# Fitting a minibinder to a DUF3297 family protein

A phenylalanine on a strand is the only aromatic residue in a site of strands and loops on our target, a DUF3297 family protein from Aquincola.

Target sequence: MTDADNRPPLPDHLSIDPRSPHHVAAVFEHDIGIRFNGKEMTNVEEYCVSAGWVKVPAGKTLDRKGRPLLLQLKGKVEPFYR

Starting 93-residue minibinder: GNNSDEDAATKALIAAAINIALEIIKDIIKNGAKEITDETRKKIEKLKKILEKIGIDVDFDIDDYDLDDKELAKFVLDFVKSIFDILKSLKNQ

Here is the predicted structure of the unmutated complex.
Amino acid sequence: MTDADNRPPLPDHLSIDPRSPHHVAAVFEHDIGIRFNGKEMTNVEEYCVSAGWVKVPAGKTLDRKGRPLLLQLKGKVEPFYR
Amino acid sequence: GNNSDEDAATKALIAAAINIALEIIKDIIKNGAKEITDETRKKIEKLKKILEKIGIDVDFDIDDYDLDDKELAKFVLDFVKSIFDILKSLKNQ
């Protein structure tokens, strides 16, 4: 049977890091976009809609543990499926 | 309403942050990327304060990195260039 939209709801808080407690593997089976302040933003590694932020890497800059150094940008967050 | 005044203030802060980022980049390049001077450190702190007002939290402290002076200067240069790119993207809205 044809389903119009059977994808799981996008969570309030989501991380691409599979070690994060906010990682929800099921949603990553689909193509996810993030709008930030009304404009789509790529490179988003983590978001929280209710708290109003996204985390993005600072280019190729790494933190002390060799992971991307993340910047937190405050604003209106709107995740969506394509 | 006052939404246009708040937008103008935010755009002015973005422009100020862009200018400080450019100053930092130019300072490091003029120094041959050999070190981060005390003057440049002050500009980095000023940039971080303006970024916070724009709503950008920077969890970055150059003193936390165990790098020699030249490696630190290159790291800071790359970091500030990344900030500049993000600020230009925000300004172009």
């Amino acid at each position: 049977m044809t389903d119009a939209d059977n994808r799981p709801p996008l969570p309030d808080h989501l991380s691409i890091d599979p070690r994060s407690p906010h990682h929800v593997a099921a949603v990553f089976e689909h193509d996810i976009g993030i709008r930030f302040n009304g404009k789509e933003m790529t490179n988003v590694e983590e978001y929280c809609v209710s708290a109003g932020w996204v985390k993005v890497p600072a280019g190729k800059t790494l933190d002390r543990k060799g992971r991307p150094l993340l910047l937190q940008l405050k604003g209106k967050v709107e995740p969506f499926y394509r | 309403g006052n939404n246009s005044d708040e937008d103008a203030a935010t755009k002015a802060l973005i422009a100020a942050a862009i200018n400080i980022a450019l100053e930092i980049i130019k300072d490091i390049i003029k120094n041959g990327a050999k070190e981060i001077t005390d003057e440049t450190r002050k500009k980095i702190e000023k940039l971080k304060k303006i970024l916070e007002k724009i709503g950008i939290d920077v969890d970055f402290d150059i003193d936390d990195y165990d790098l020699d002076d030249k490696e630190l200067a290159k790291f800071v240069l790359d970091f500030v260039k990344s900030i500049f790119d993000i600020l230009k993207s925000l300004k172009n809205q």

All structures and binding effects here are computed and would need checking by experiment. The starting design, which has no reliable modelled pose, is the first lead, and each mutant is made from and compared with the current lead. Residues belong to the binder unless labelled as the target's.

## Mutant 1

Problem: Would Q93->E, at the C-terminus, likely compromise the binder's hold on the target?

Solution: Unlikely; the predicted hold stays about the same. The amide becomes an acid, but the pose remains uncertain, so no contacts can be assigned.

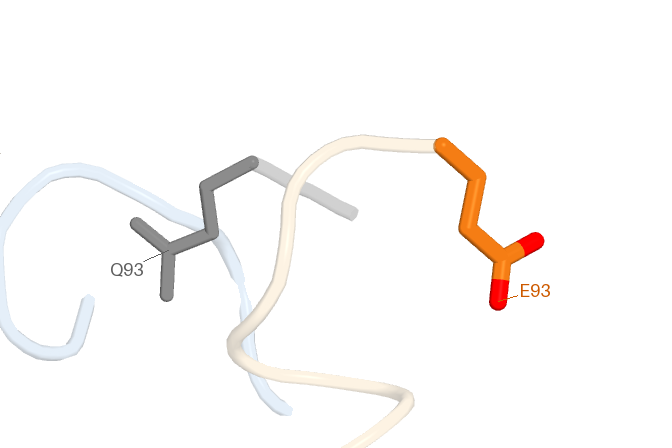
Q93->E, with the old binder laid onto the new pose and no target residue close enough to draw; close-ups show old side chains gray, new ones orange and target residues blue. Here and below, any dashes link polar atoms that lie close in one sampled model; the discussion ignores those that don't recur across predictions.

## Mutant 2

Problem: Characterise the binding outcome of V58->K in a loop with D78->P in helix 3.

Solution: Impaired binding is predicted. Lysine puts a charge at a hydrophobic position and proline tends to disrupt helices, so either could be responsible.

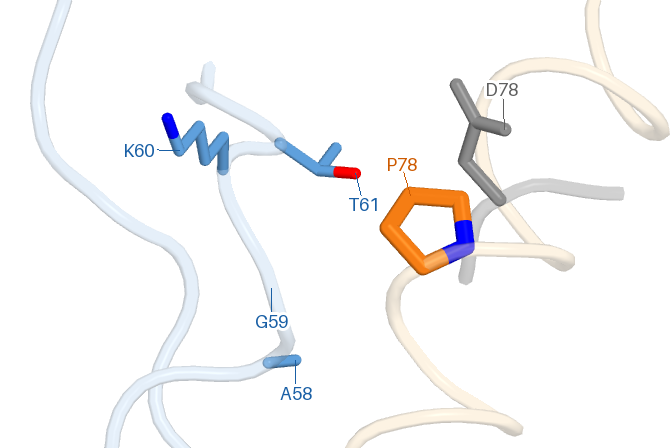
D78->P with target A58, G59, K60 and T61.

## Mutant 3

Problem: Give a verdict on the loop replacements D64->H and Y65->F: tighter, looser or the same binding?

Solution: Much the same, as modelled. Removing a negative charge and a hydroxyl leaves the binder's placement unresolved.

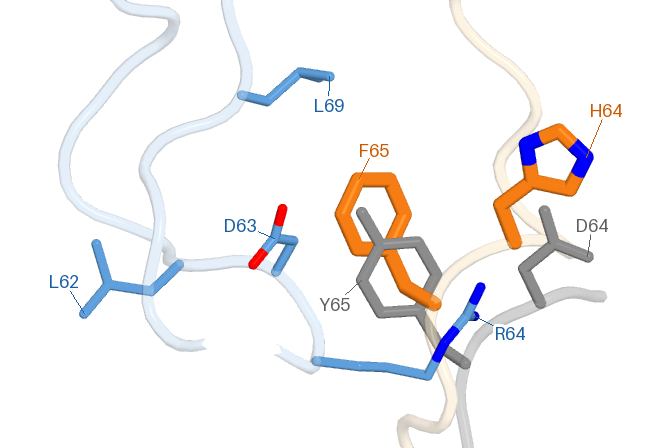
D64->H and Y65->F with target L62, D63, R64 and L69.

## Mutant 4

Problem: Classify D57->N in a loop with I83->Q in helix 3 as affinity-enhancing, affinity-reducing or neutral.

Solution: Affinity-reducing, by prediction. Losing a hydrophobic helix residue may harm packing, but there is no dependable pose, and the replacements are not separated.

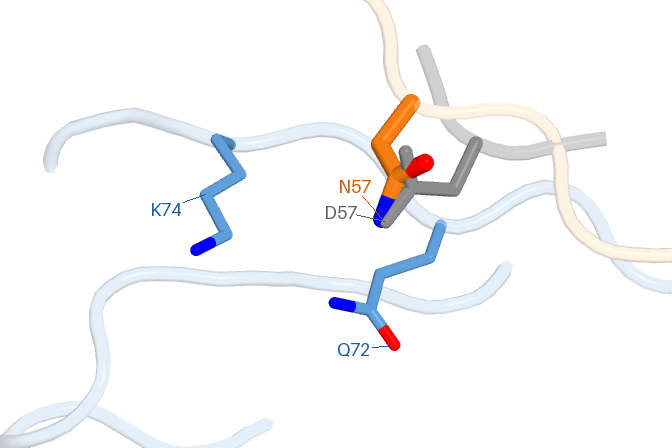
D57->N with target Q72 and K74.

## Mutant 5

Problem: Is the loop replacement I56->E likely to hurt the interaction?

Solution: Yes, it is predicted to hurt. No contacts can be trusted, but this single change suggests that the position suits a hydrocarbon side chain better than an acid.

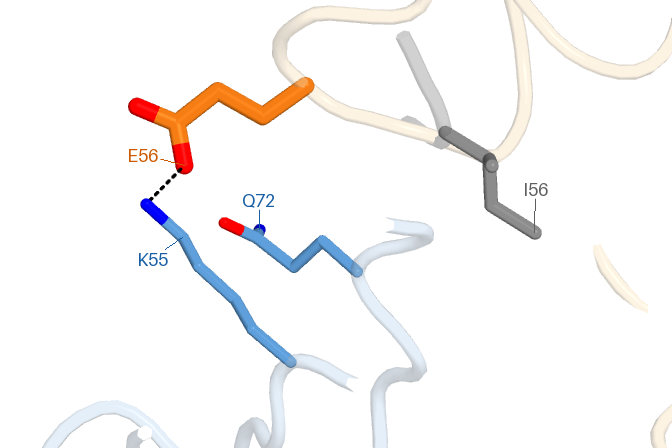
I56->E with target K55 and Q72, the old binder laid onto the new pose.

## Mutant 6

Problem: With F60->I in a loop and F79->Q in helix 3, would you expect a stronger or weaker binder?

Solution: Neither; predicted binding is comparable. Two aromatic rings go, but a design without a settled pose may have little interface to lose.

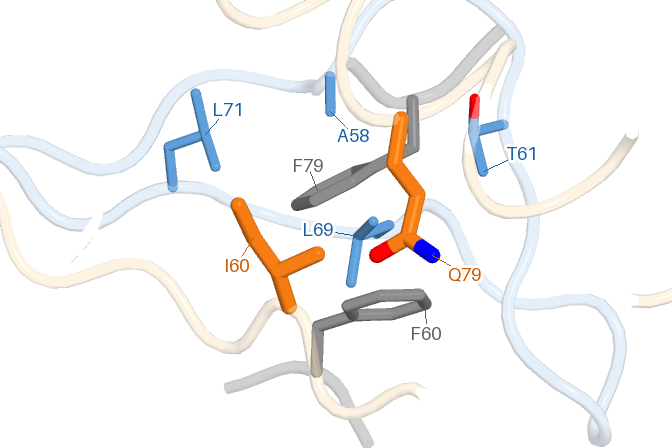
F60->I and F79->Q with target A58, T61, L69 and L71.

## Mutant 7

Problem: Would the loop replacements D57->P and Y65->V likely compromise the hold?

Solution: Yes, the modelled hold weakens. Proline removes a backbone hydrogen-bond donor and valine removes a ring, but no reliable contacts show which matters.

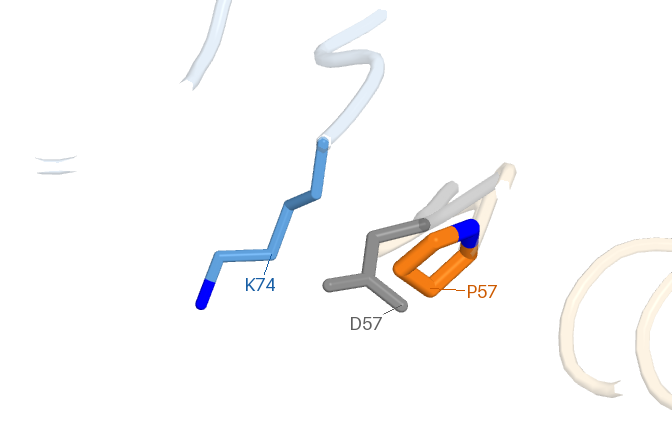
D57->P with target K74, the old binder laid onto the new pose.

## Mutant 8

Problem: Characterise the binding outcome of I86->W in helix 3.

Solution: Predicted binding is essentially unchanged. Extra hydrophobic bulk here does not settle the binder onto the target.

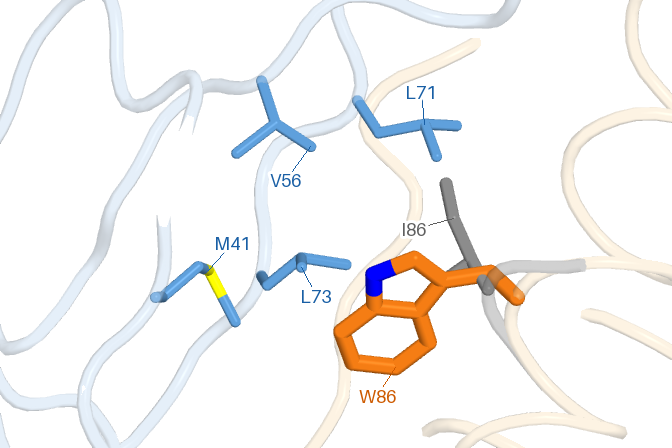
I86->W with target M41, V56, L71 and L73.

## Mutant 9

Problem: Give a verdict on the loop replacements D57->N and V58->I: tighter, looser or the same?

Solution: About the same in the model, still without a clear pose. D57->N is tolerated here, which hints that I83->Q causes the decline in mutant 4.

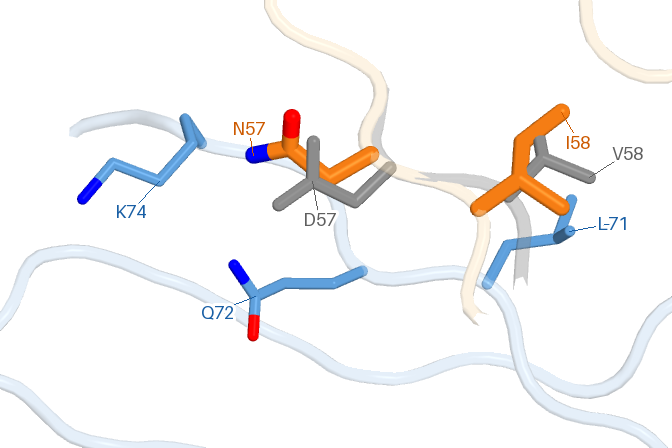
D57->N and V58->I with target L71, Q72 and K74.

## Mutant 10

Problem: Classify Y65->S in a loop with N92->H in helix 3 as affinity-enhancing, affinity-reducing or neutral.

Solution: Predicted to be neutral. One position loses a ring and the other gains one, and the pose stays undefined.

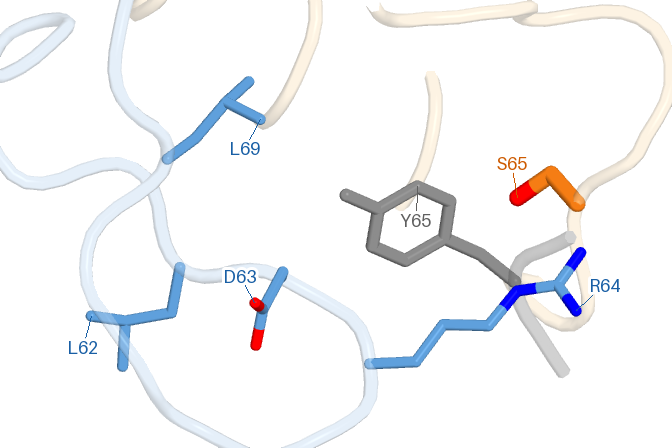
Y65->S with target L62, D63, R64 and L69.

## Mutant 11

Problem: Are the loop replacements D59->F and D64->E likely to hurt the interaction?

Solution: No, the computed interaction stays about level. Trading one acid for a ring and lengthening another yields no credible pose, so the starting design remains the current lead.

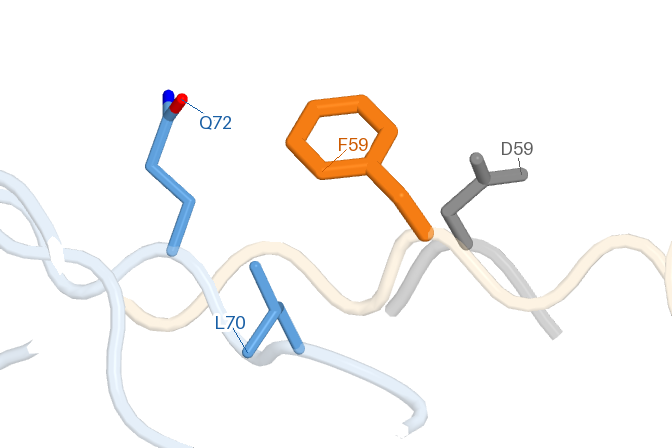
D59->F with target L70 and Q72.

## Mutant 12

Problem: With S89->F in helix 3, would you expect a stronger or weaker binder?

Solution: Far stronger, by prediction. A well-defined pose appears, with F89 resting against target K39, E40 and M41. Unlike serine, the ring can cover methionine and the hydrocarbon stems of the charged residues, which plausibly anchors the helix. This becomes the current lead.

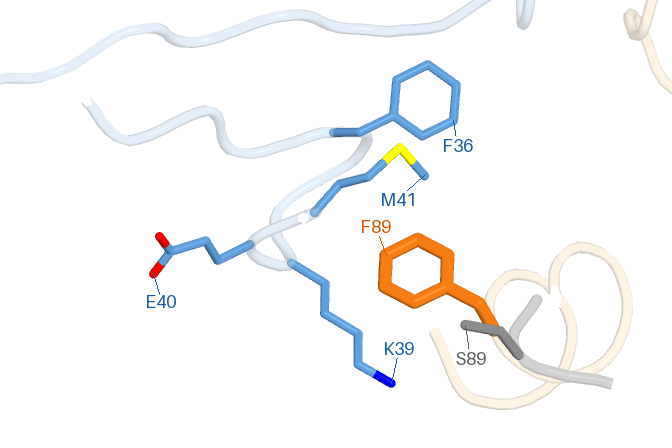
S89->F with target F36, K39, E40 and M41.

## Mutant 13

Problem: Would A33->D in a loop with S82->G in helix 3 likely compromise the hold?

Solution: Unlikely; the predicted hold tightens. Position 33 has no lasting target contact before or after. S82 lies against target A58, whereas G82 only grazes target A58 and G59. Meanwhile F79 gains packing with target L71, and I86 with target V56. Glycine may let the helix sit closer, though neither replacement is tested alone. Both are carried forward.

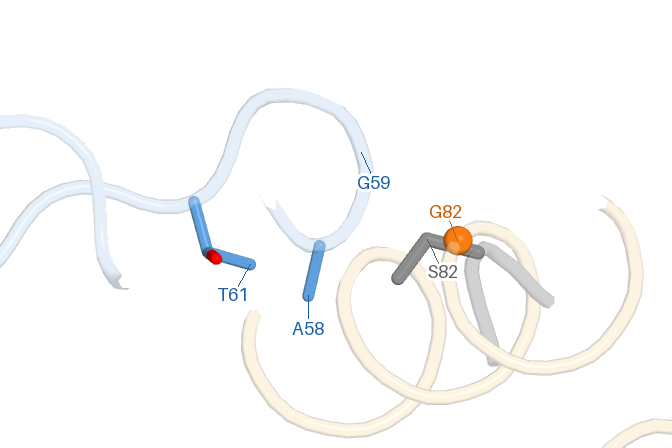
S82->G with target A58, G59 and T61.

## Mutant 14

Problem: Characterise the binding outcome of the loop replacement D64->E.

Solution: Essentially unchanged binding is predicted. Both residues hydrogen-bond to target R64 through their backbone, so the longer side chain adds no evident contact. The current lead stays.

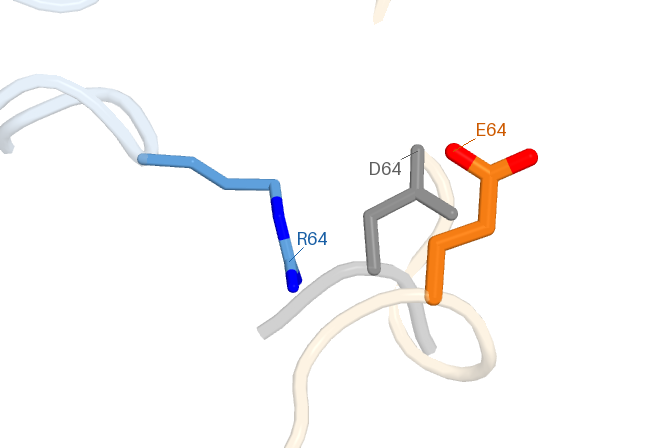
D64->E with target R64.

## Mutant 15

Problem: Give a verdict on G55->S in a loop with F89->M in helix 3: tighter, looser or the same?

Solution: Looser, as modelled. S55 keeps the backbone-to-backbone hydrogen bond with target K74, but M89 retains only target M41, giving up target K39 and E40. I56, Y65 and L90 also lose their packing on target L73, R64 and F36, respectively. New contacts from D78 to target G59, K60 and T61 do not compensate. Losing the broad ring is the likelier cause, though G55->S may contribute. Neither is kept.

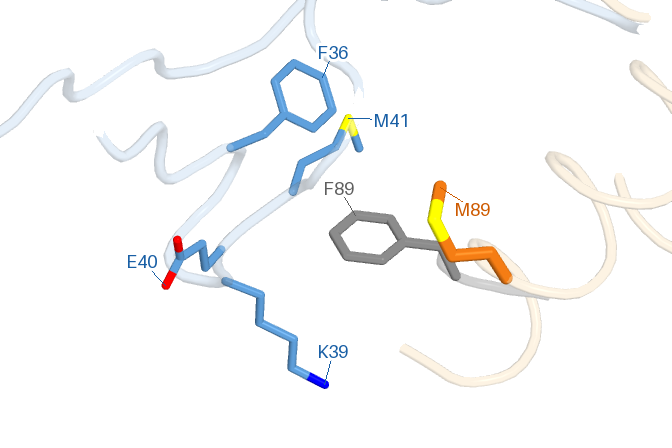
F89->M with target F36, K39, E40 and M41.

## Mutant 16

Problem: Classify D64->E in a loop with F75->N in helix 3 as affinity-enhancing, affinity-reducing or neutral.

Solution: Affinity-enhancing, by prediction. F75 leans on target T61, whereas N75 sits against target L62 and hydrogen-bonds to its backbone, as a ring cannot. E64 exchanges the backbone hydrogen bond for packing and a salt bridge with target R64.

D59 also gains a salt bridge to target R64, F60 reaches target T61, and Y65 bonds to the backbone of target L62, although F79 leaves target A58 and L71. Since D64->E alone is neutral, F75->N probably drives the gain, perhaps in cooperation with E64. Both join the current lead.

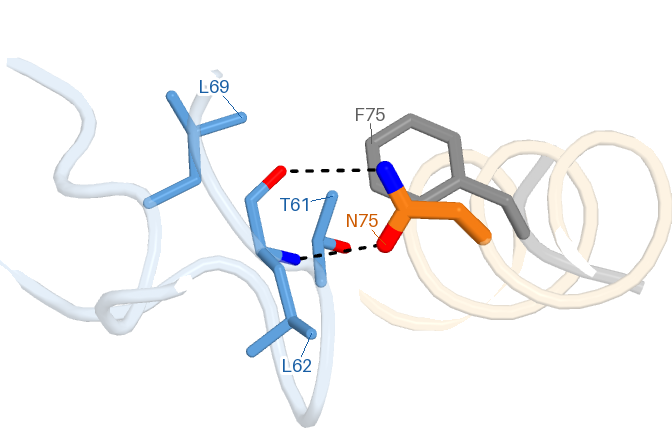
F75->N with target T61, L62 and L69.

## Mutant 17

Problem: Are the loop replacements F60->L and Y65->N likely to hurt the interaction?

Solution: Yes, the prediction worsens. F60 covers target T61 and L69, while Y65 lies along target L62, D63 and R64 and bonds to the backbone of the first. Neither smaller residue keeps a steady contact.

The D59 salt bridge and the hydrogen bonds from N75 to target L62 and D78 to target T61 also go, despite new contacts from N75 and D78 along target residues 59 to 61. The rings seem to brace this region now that the binder has a pose. Both replacements are dropped.

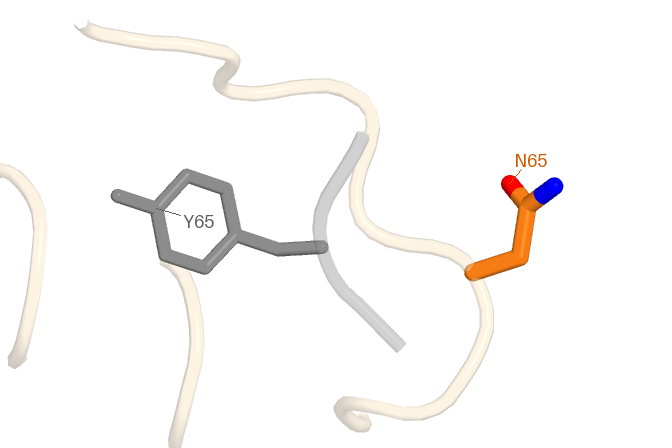
Y65->N, with the old binder laid onto the new pose and no target residue close enough to draw.

## Mutant 18

Problem: With F60->L in a loop and L90->Y in helix 3, would you expect a stronger or weaker binder?

Solution: Weaker, in the model. L60 keeps target L69 but loses target T61. L90 only brushes target F36, and Y90 adds merely glancing contact with target L73 and K74.

N75 and D78 gain hydrogen bonds around target K60 and T61, but the D59 salt bridge, Y65's packing on target R64 and N75's bond to target L62 disappear. The overlap with mutant 17 casts suspicion on F60->L, without isolating it. The current lead stays.

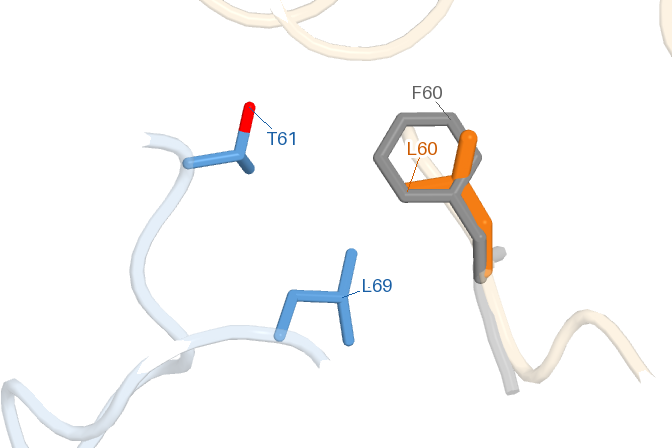
F60->L with target T61 and L69.

## Mutant 19

Problem: Would D78->N in helix 3 likely compromise the hold?

Solution: Unlikely; the predicted hold tightens. Both residues nestle against target K60 and T61 and hydrogen-bond to the latter through their own backbone. The charge is gone, but the unchanged contacts do not explain the gain. N78 is kept.

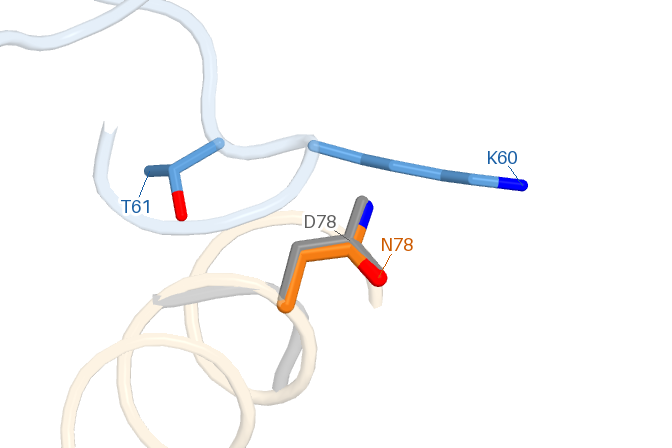
D78->N with target K60 and T61.

## What the target wants from a binder

Mutant 19 is the best design overall, carrying A33->D, D64->E, F75->N, D78->N, S82->G and S89->F. It has a well-defined modelled interface and is predicted to bind far better than the start.

Final sequence: GNNSDEDAATKALIAAAINIALEIIKDIIKNGDKEITDETRKKIEKLKKILEKIGIDVDFDIDEYDLDDKELAKNVLNFVKGIFDILKFLKNQ

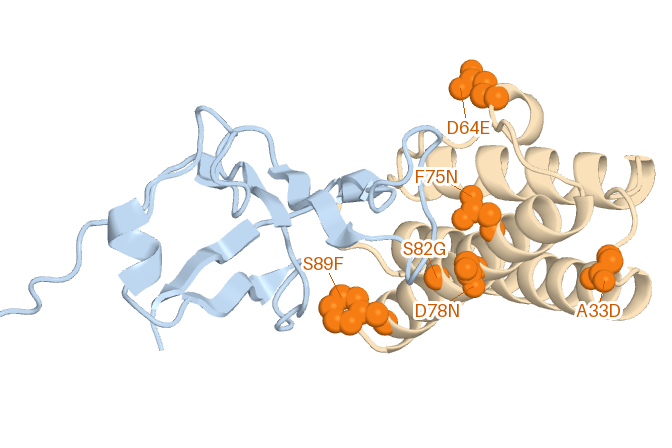
The final complex, with the target pale blue, the binder pale orange and side chains that differ from the start as orange spheres.

The predictions favor, above all, a broad aromatic side chain at 89, against target K39, E40 and M41. Nearby, L90 meets target F36, and Q93 bonds to that residue's backbone.

Along the target's strands, they favor an available backbone and hydrophobic side chains. G55 and D57 make backbone pairs with target K74 and Q72, I56 covers target L73, and V58, I83 and I86 gather on target L71.

Around the target loop from K60 to R64, they favor a mixture: rings at 60 and 65 for packing, acids at 59 and 64 for target R64, and asparagine at 75 and 78. F79 adds packing on target T61 and L69, and glycine appears to suit position 82.

They disfavor an acid at 56. With less certainty, since these changes come in pairs, they also argue against lysine at 58, glutamine at 83, proline at 57 or 78, and giving up the rings at 60, 65 or 89.